Client: The site on this DUF2019 domain-containing protein from Colwelliaceae mixes aromatic and aliphatic side chains with an aspartate-rich loop. How does an 82-residue minibinder cover the greasy parts while accommodating the charges?

The target is: MDDFIELADLHTATDYADKNSVKNANVVADKMSEIVNSLNSSTEVEKYLSLLTHPNAGSWVAFLLADLSTISKKQKDLCIKKVKSIADGDDVNSFGAQMWLSERGF

The starting binder is: QPFRIEPPFESEEEMEELAELLYDLLKERGVSDEEIEEILEVIKENPELRVMAQRASEAKSKKLFLRFLDIASKVYRKIRSQ

Structure prediction before any mutation:
């Protein structure tokens, strides 16, 4: 779980003007997705959901866990609520959250 | 944000096509030609705004384009007020 938080912090530091930074950001995002997709117990899922309030990791938990086929509707609704709160801003992350919601009909 | 990040537009042709669409949308909103040119320059020079514009173009969504223009206009006004 500390590895996931470190990955989220690295992704936040992306320099969008730097091609190498952008490539690394995509690698970091892939690693976070691999961690979430390898979760194999409801206990570990709940442990990751506790990160929803974390500064950088909270957004990634919301995006990634919401797409898991194994989470409950209640857990998914918590993730969607977090994504909606991100979408209220005016930066690239907020725009991405708006696209994420639009793609899924929320 | 959860989407893969591509480098900003590499094609001058794609940037020009996008700029013409954005020009028309800003014109419809009553923005002066002078301010439109300044807003388009802000977009060209801001990597995050270019990524947002690319995403809106790929989604082919008028709603996202209008949202993007709201964001770009706010960035422009912040710069101008400095």
């Amino acid at each position: 779980m500390d590895d996931f938080i470190e990955l989220a912090d690295l992704h936040t530091a992306t320099d969008y003007a730097d091609k190498n930074s952008v490539k690394n950001a995509n690698v970091v995002a892939d690693k976070m997705s691999e961690i979430v997709n390898s979760l194999n117990s409801s206990t570990e899922v709940e442990k990751y959901l506790s990160l929803l309030t974390h500064p950088n990791a909270g957004s990634w938990v919301a995006f990634l866990l919401a797409d898991l086929s194994t989470i409950s509707k209640k857990q998914k609704d918590l993730c969607i609520k977090k994504v909606k709160s991100i979408a209220d801003g005016d930066d690239v992350n907020s725009f991405g959250a708006q696209m994420w919601l639009s793609e899924r009909g929320f | 944000q959860p989407f893969r990040i591509e480098p900003p537009f590499e094609s001058e042709e794609e940037m020009e096509e996008l700029a013409e669409l954005l020009y028309d949308l800003l014109k419809e909103r009553g923005v002066s030609d002078e301010e439109i040119e300044e807003i388009l320059e802000v977009i060209k020079e801001n990597p995050e705004l270019r990524v947002m514009a690319q995403r809106a173009s790929e989604a082919k969504s008028k709603k996202l384009f209008l949202r993007f223009l709201d964001i770009a206009s706010k960035v422009y006004r912040k710069i101008r007020s400095q």

Consultant: We can compare each mutant with its parent, the best design so far. All structures and binding changes here are computed from modelled interfaces, not measured.

Client: Take Pro2Ile, in the binder's N-terminal loop. The proline rests against the target's Phe63 and Trp100.

Consultant: That mutant is predicted to bind worse, and has no reliable placement. Proline's compact, rigid ring may suit those aromatics better than a branched chain.

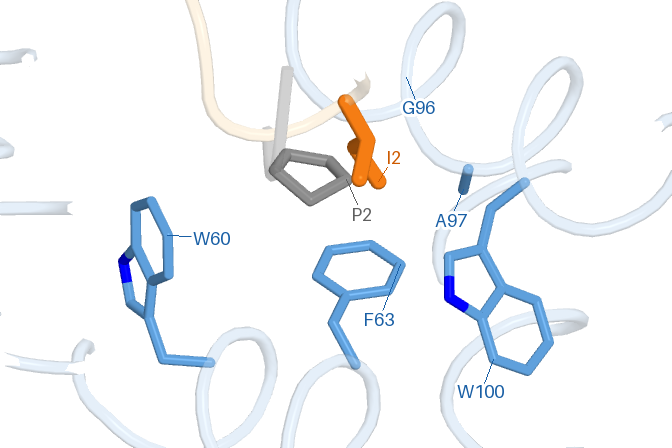
Pro2Ile near the target's Phe63 and Trp100, with the old side chain gray, the new one orange and target residues blue. Throughout, dashed lines are the polar contacts of just the one model drawn; the text follows the consensus of the predictions, so the two can differ.

Client: What about Asp33Glu, in binder helix 2? The aspartate makes no lasting target contact.

Consultant: Predicted affinity is essentially unchanged. Glutamate keeps the charge and also stays clear of the target, so the parent stands.

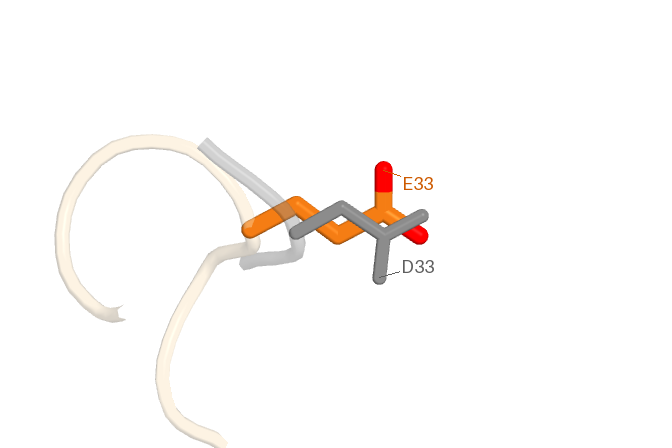
Asp33Glu, with no target residue close enough to draw.

Client: And Gln1Pro? The glutamine touches the target's Val92 and Asn93, with a backbone hydrogen bond to Asn93.

Consultant: This is expected to be a stronger binder, and becomes the parent. Pro1 meets the target's His11 and Val92, while binder Phe3 shifts toward target Val92 and Phe95. Better nonpolar packing may outweigh the lost hydrogen bond.

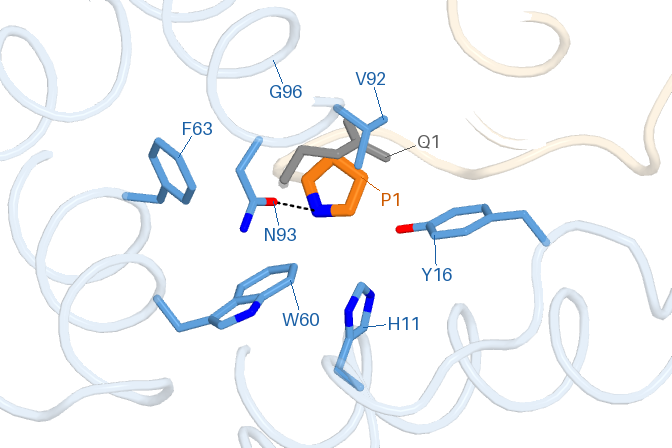
Gln1Pro with the target's His11, Val92 and Asn93.

Client: Glu48Leu changes helix 3. The glutamate contacts target Tyr16 and hydrogen-bonds to the Val92 backbone, but lies near the like-charged Asp91.

Consultant: It is expected to reduce affinity sharply, leaving no dependable pose. Leucine removes the repulsion, but its side chain cannot hydrogen-bond, which may matter more.

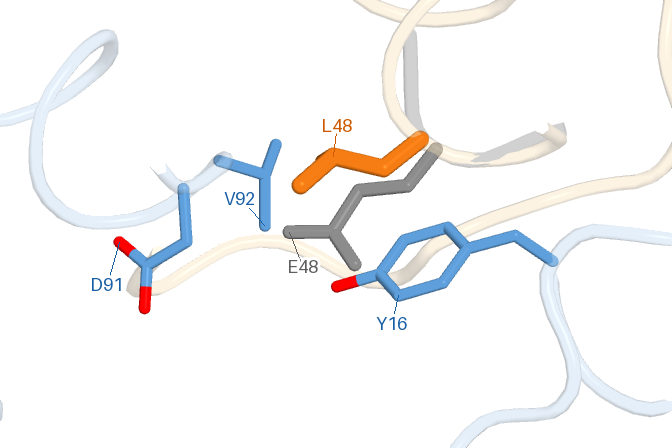
Glu48Leu laid onto the parent's pose, beside target Tyr16, Asp91 and Val92.

Client: Next door is Pro47Leu. That proline sits against the target's Tyr16 and Ala17.

Consultant: The mutant is predicted to bind far worse, and its position is uncertain. Perhaps only a compact residue fits against this target loop.

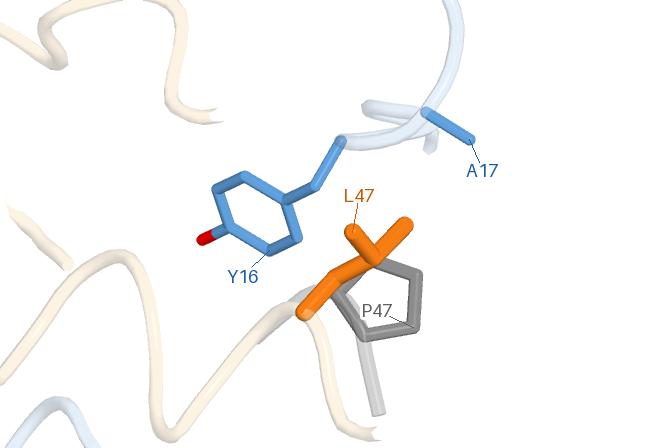
Pro47Leu beside the target's Tyr16 and Ala17.

Client: How about Ile5Tyr? This loop isoleucine touches target Tyr16 and Val22, with a backbone hydrogen bond to Asn26.

Consultant: A much weaker binder is expected. Tyr5 keeps that bond but turns to the target's Val92, touching it and hydrogen-bonding to its backbone. Binder Pro1 and Phe3 both lose Val92, so the large ring probably crowds them out.

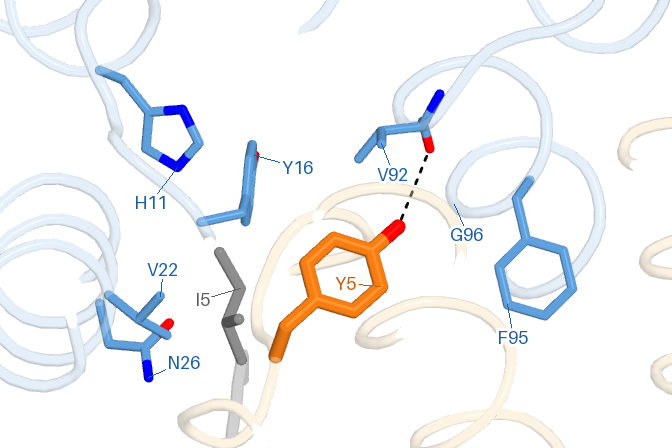
Ile5Tyr among the target's Tyr16, Val22, Asn26 and Val92.

Client: And Ile5Leu, replacing the same contacts with Tyr16, Val22 and Asn26?

Consultant: It is expected to enhance affinity, giving a new parent. Leu5 retains only the Asn26 hydrogen bond, so local contacts don't explain the gain. Farther off, binder Ile71 reaches target Ser94 and binder Lys74 bonds to the target's Asp88 backbone, though other contacts disappear.

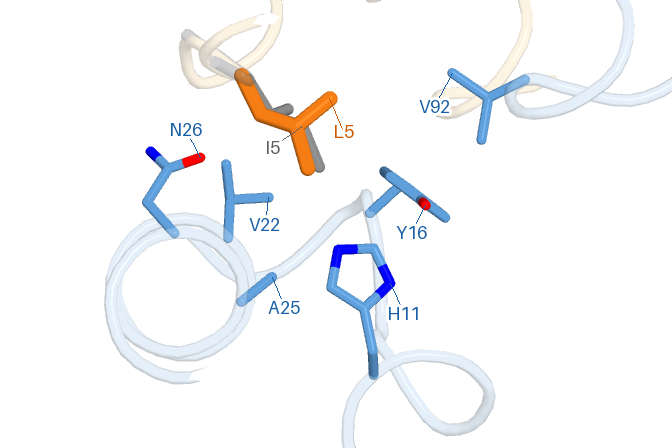
Ile5Leu with the target's Tyr16, Val22 and Asn26.

Client: What does Pro47Leu do in this parent, where the proline still meets target Tyr16 and Ala17?

Consultant: Again it is predicted to bind far worse, with no trustworthy arrangement. The change at binder position 5 does not appear to make room.

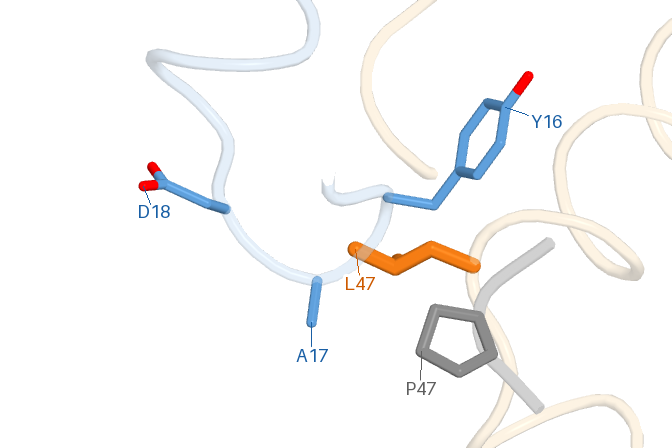
Pro47Leu near the target's Tyr16, Ala17 and Asp18.

Client: Would Pro47Trp differ, putting an aromatic against Tyr16 and Ala17?

Consultant: It too is expected to be a much weaker binder, without a settled pose. Both replacements are larger and lack proline's backbone constraint, so bulk or altered helix geometry could be responsible.

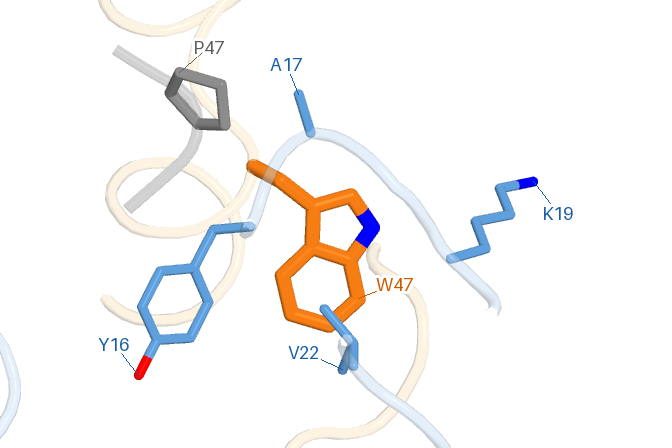
Pro47Trp near the target's Tyr16, Ala17 and Val22.

Client: Consider Arg4Phe/Leu5Ala. The arginine lies against target Asn26, and the leucine makes its backbone hydrogen bond there.

Consultant: The pair is expected to reduce affinity greatly. The binder shifts: Phe4 meets target His11, Ala5 only grazes Asn26, and Pro1 and Phe3 leave target Val92. The loop seems to lose its anchoring, though neither substitution can be singled out.

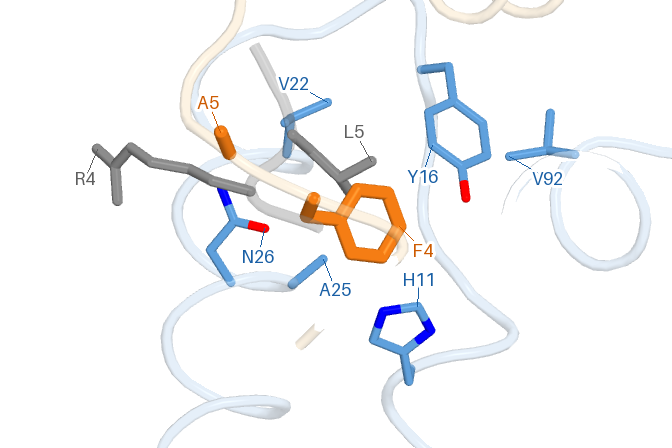
Arg4Phe/Leu5Ala near the target's His11, Asn26 and Val92.

Client: And Pro1His/Ile71Gln? Pro1 touches target His11 and Val92, while Ile71, in helix 4, touches Asp90, Ser94 and Phe95.

Consultant: This mutant is predicted to bind much worse and cannot be placed with confidence. Both nonpolar contacts become polar, and either change could be costly.

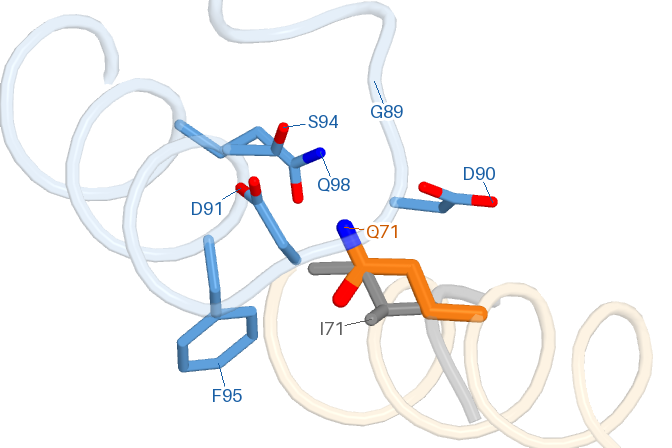
Ile71Gln near the target's Asp90, Ser94 and Phe95.

Client: What of Pro7Ile? This loop proline leans on the target's Lys19.

Consultant: It is expected to be a weaker binder. Ile7 moves to target Tyr16 and Val22, while binder Phe3 loses target Val92 and Phe95. Releasing the proline may rearrange the loop at a cost the new contacts don't repay.

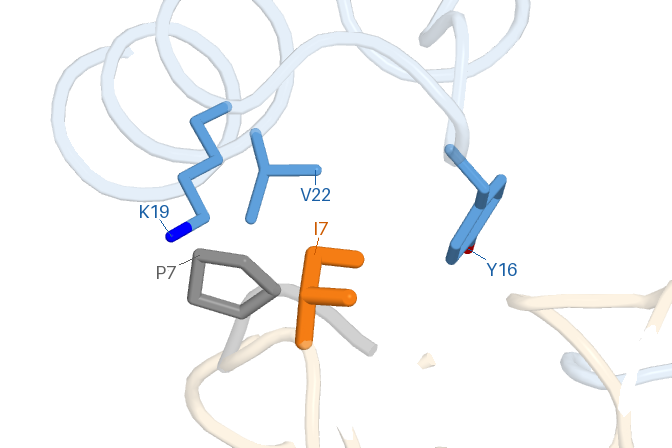
Pro7Ile with the target's Tyr16, Lys19 and Val22.

Client: Then Phe3Asp/Leu5Tyr. Phe3 covers target Val92, Phe95, Gly96 and Met99, and Leu5 bonds to Asn26.

Consultant: A large drop in affinity is expected, with no credible pose. A carboxylate would suit that greasy patch poorly, but tyrosine at position 5 was already unfavorable in an earlier parent, so the blame is unresolved.

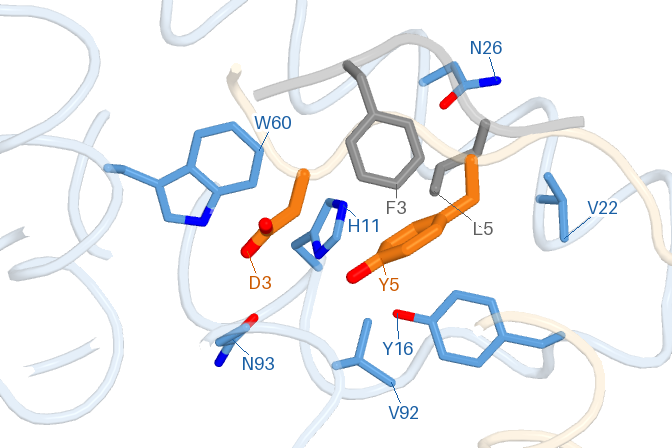
Phe3Asp/Leu5Tyr near the target's Tyr16, Asn26 and Val92.

Client: How does Leu5Ile/Leu49Val fare? Leu5 has its bond to target Asn26, and Leu49, in helix 3, has no persistent target contact.

Consultant: It is predicted to bind better and becomes the parent. Ile5 regains target Tyr16 and Val22, and binder Pro8 settles against target Ala17, Asp18 and Lys19. Val49 stays off the target. Since leucine earlier beat isoleucine at position 5, the preference may depend on Val49, but that substitution never appears alone.

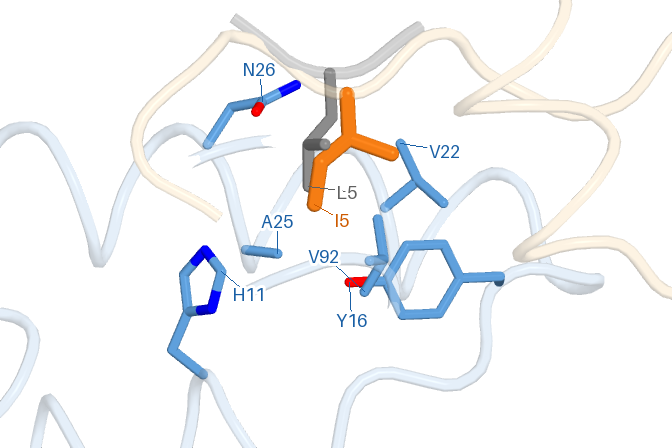
Leu5Ile with the target's Tyr16, Val22 and Asn26.

Client: What about Phe68Arg/Ile71Ala, in helix 4? Phe68 just brushes target Phe95, and Ile71 now rests on Asp90.

Consultant: The mutant is expected to be a far weaker binder, with no well-defined placement. Adding a charge near Phe95 or shortening the side chain against Asp90 could each loosen the helix's fit.

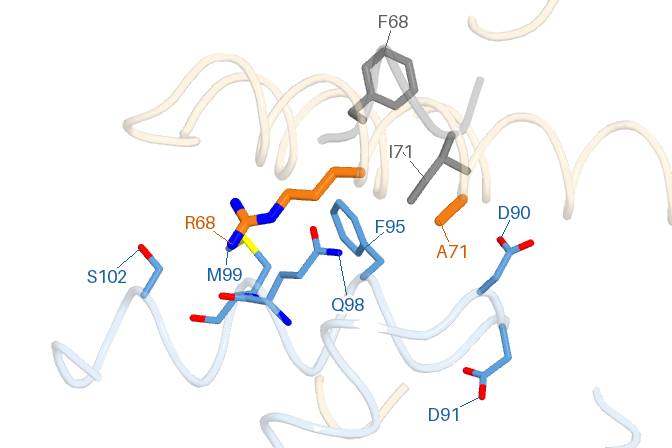
Phe68Arg/Ile71Ala near the target's Asp90 and Phe95.

Client: And Ile71Ala alone, changing just the residue against target Asp90?

Consultant: That is also expected to reduce affinity sharply. Ala71 makes no stable contact, and binder Met52, Ala56 and Leu64 lose target Asp91, Phe95 and Gln98, respectively. Isoleucine's bulk probably supports the wider interface. This substitution could account for the preceding result without Arg68.

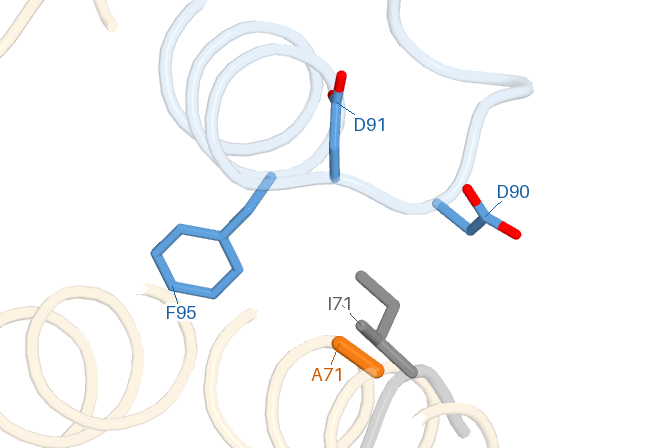
Ile71Ala beside the target's Asp90, Asp91 and Phe95.

Client: What happens with Arg4Leu/Glu6Asp? Arg4 now forms a salt bridge with target Asp30, and Glu6 skims Val22.

Consultant: It is predicted to bind far worse, and the pose is unresolved. Losing the salt bridge is a plausible cause, although Asp6 may contribute.

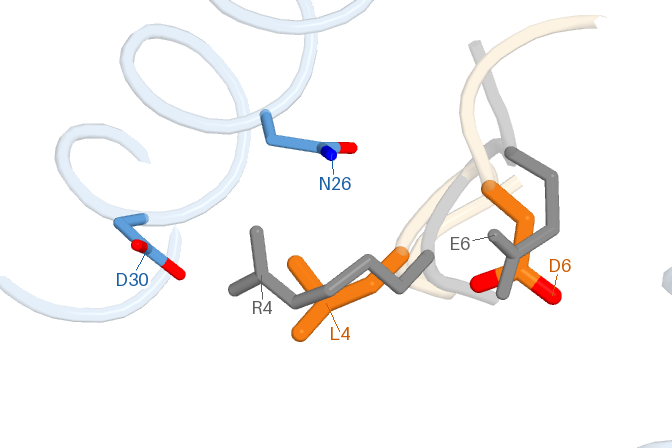
Arg4Leu/Glu6Asp near the target's Asn26 and Asp30.

Client: Which design comes out best overall?

Consultant: The one carrying Gln1Pro/Leu49Val, with position 5 back to isoleucine. It is predicted to bind far better than the start, through a confidently modelled interface.

Its sequence is: PPFRIEPPFESEEEMEELAELLYDLLKERGVSDEEIEEILEVIKENPEVRVMAQRASEAKSKKLFLRFLDIASKVYRKIRSQ

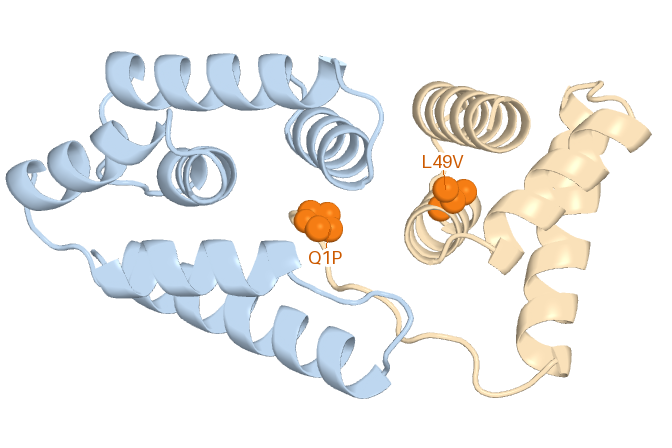
The final complex, with the target pale blue, the binder pale orange and side chains differing from the start as orange spheres.

Client: So what does this target want from a binder?

Consultant: The predictions favor nonpolar cover along the target's Val92 to Trp100, supplied by binder Pro1, Pro2, Phe3 and Met52. Around target Tyr16, they favor compact Pro47, hydrogen-bonding Glu48, and isoleucine or leucine at position 5, whose backbone bonds to target Asn26. Binder Ile71 supplies bulk against target Asp90.

Opposite charges border this core: binder Arg4 pairs with target Asp30, Glu10 with Lys19, and Arg67 and Lys74 with Asp90, though none is probed alone. The predictions argue against isoleucine in place of Pro2 or Pro7, larger residues at 47, tyrosine at 5, leucine at 48 and alanine at 71.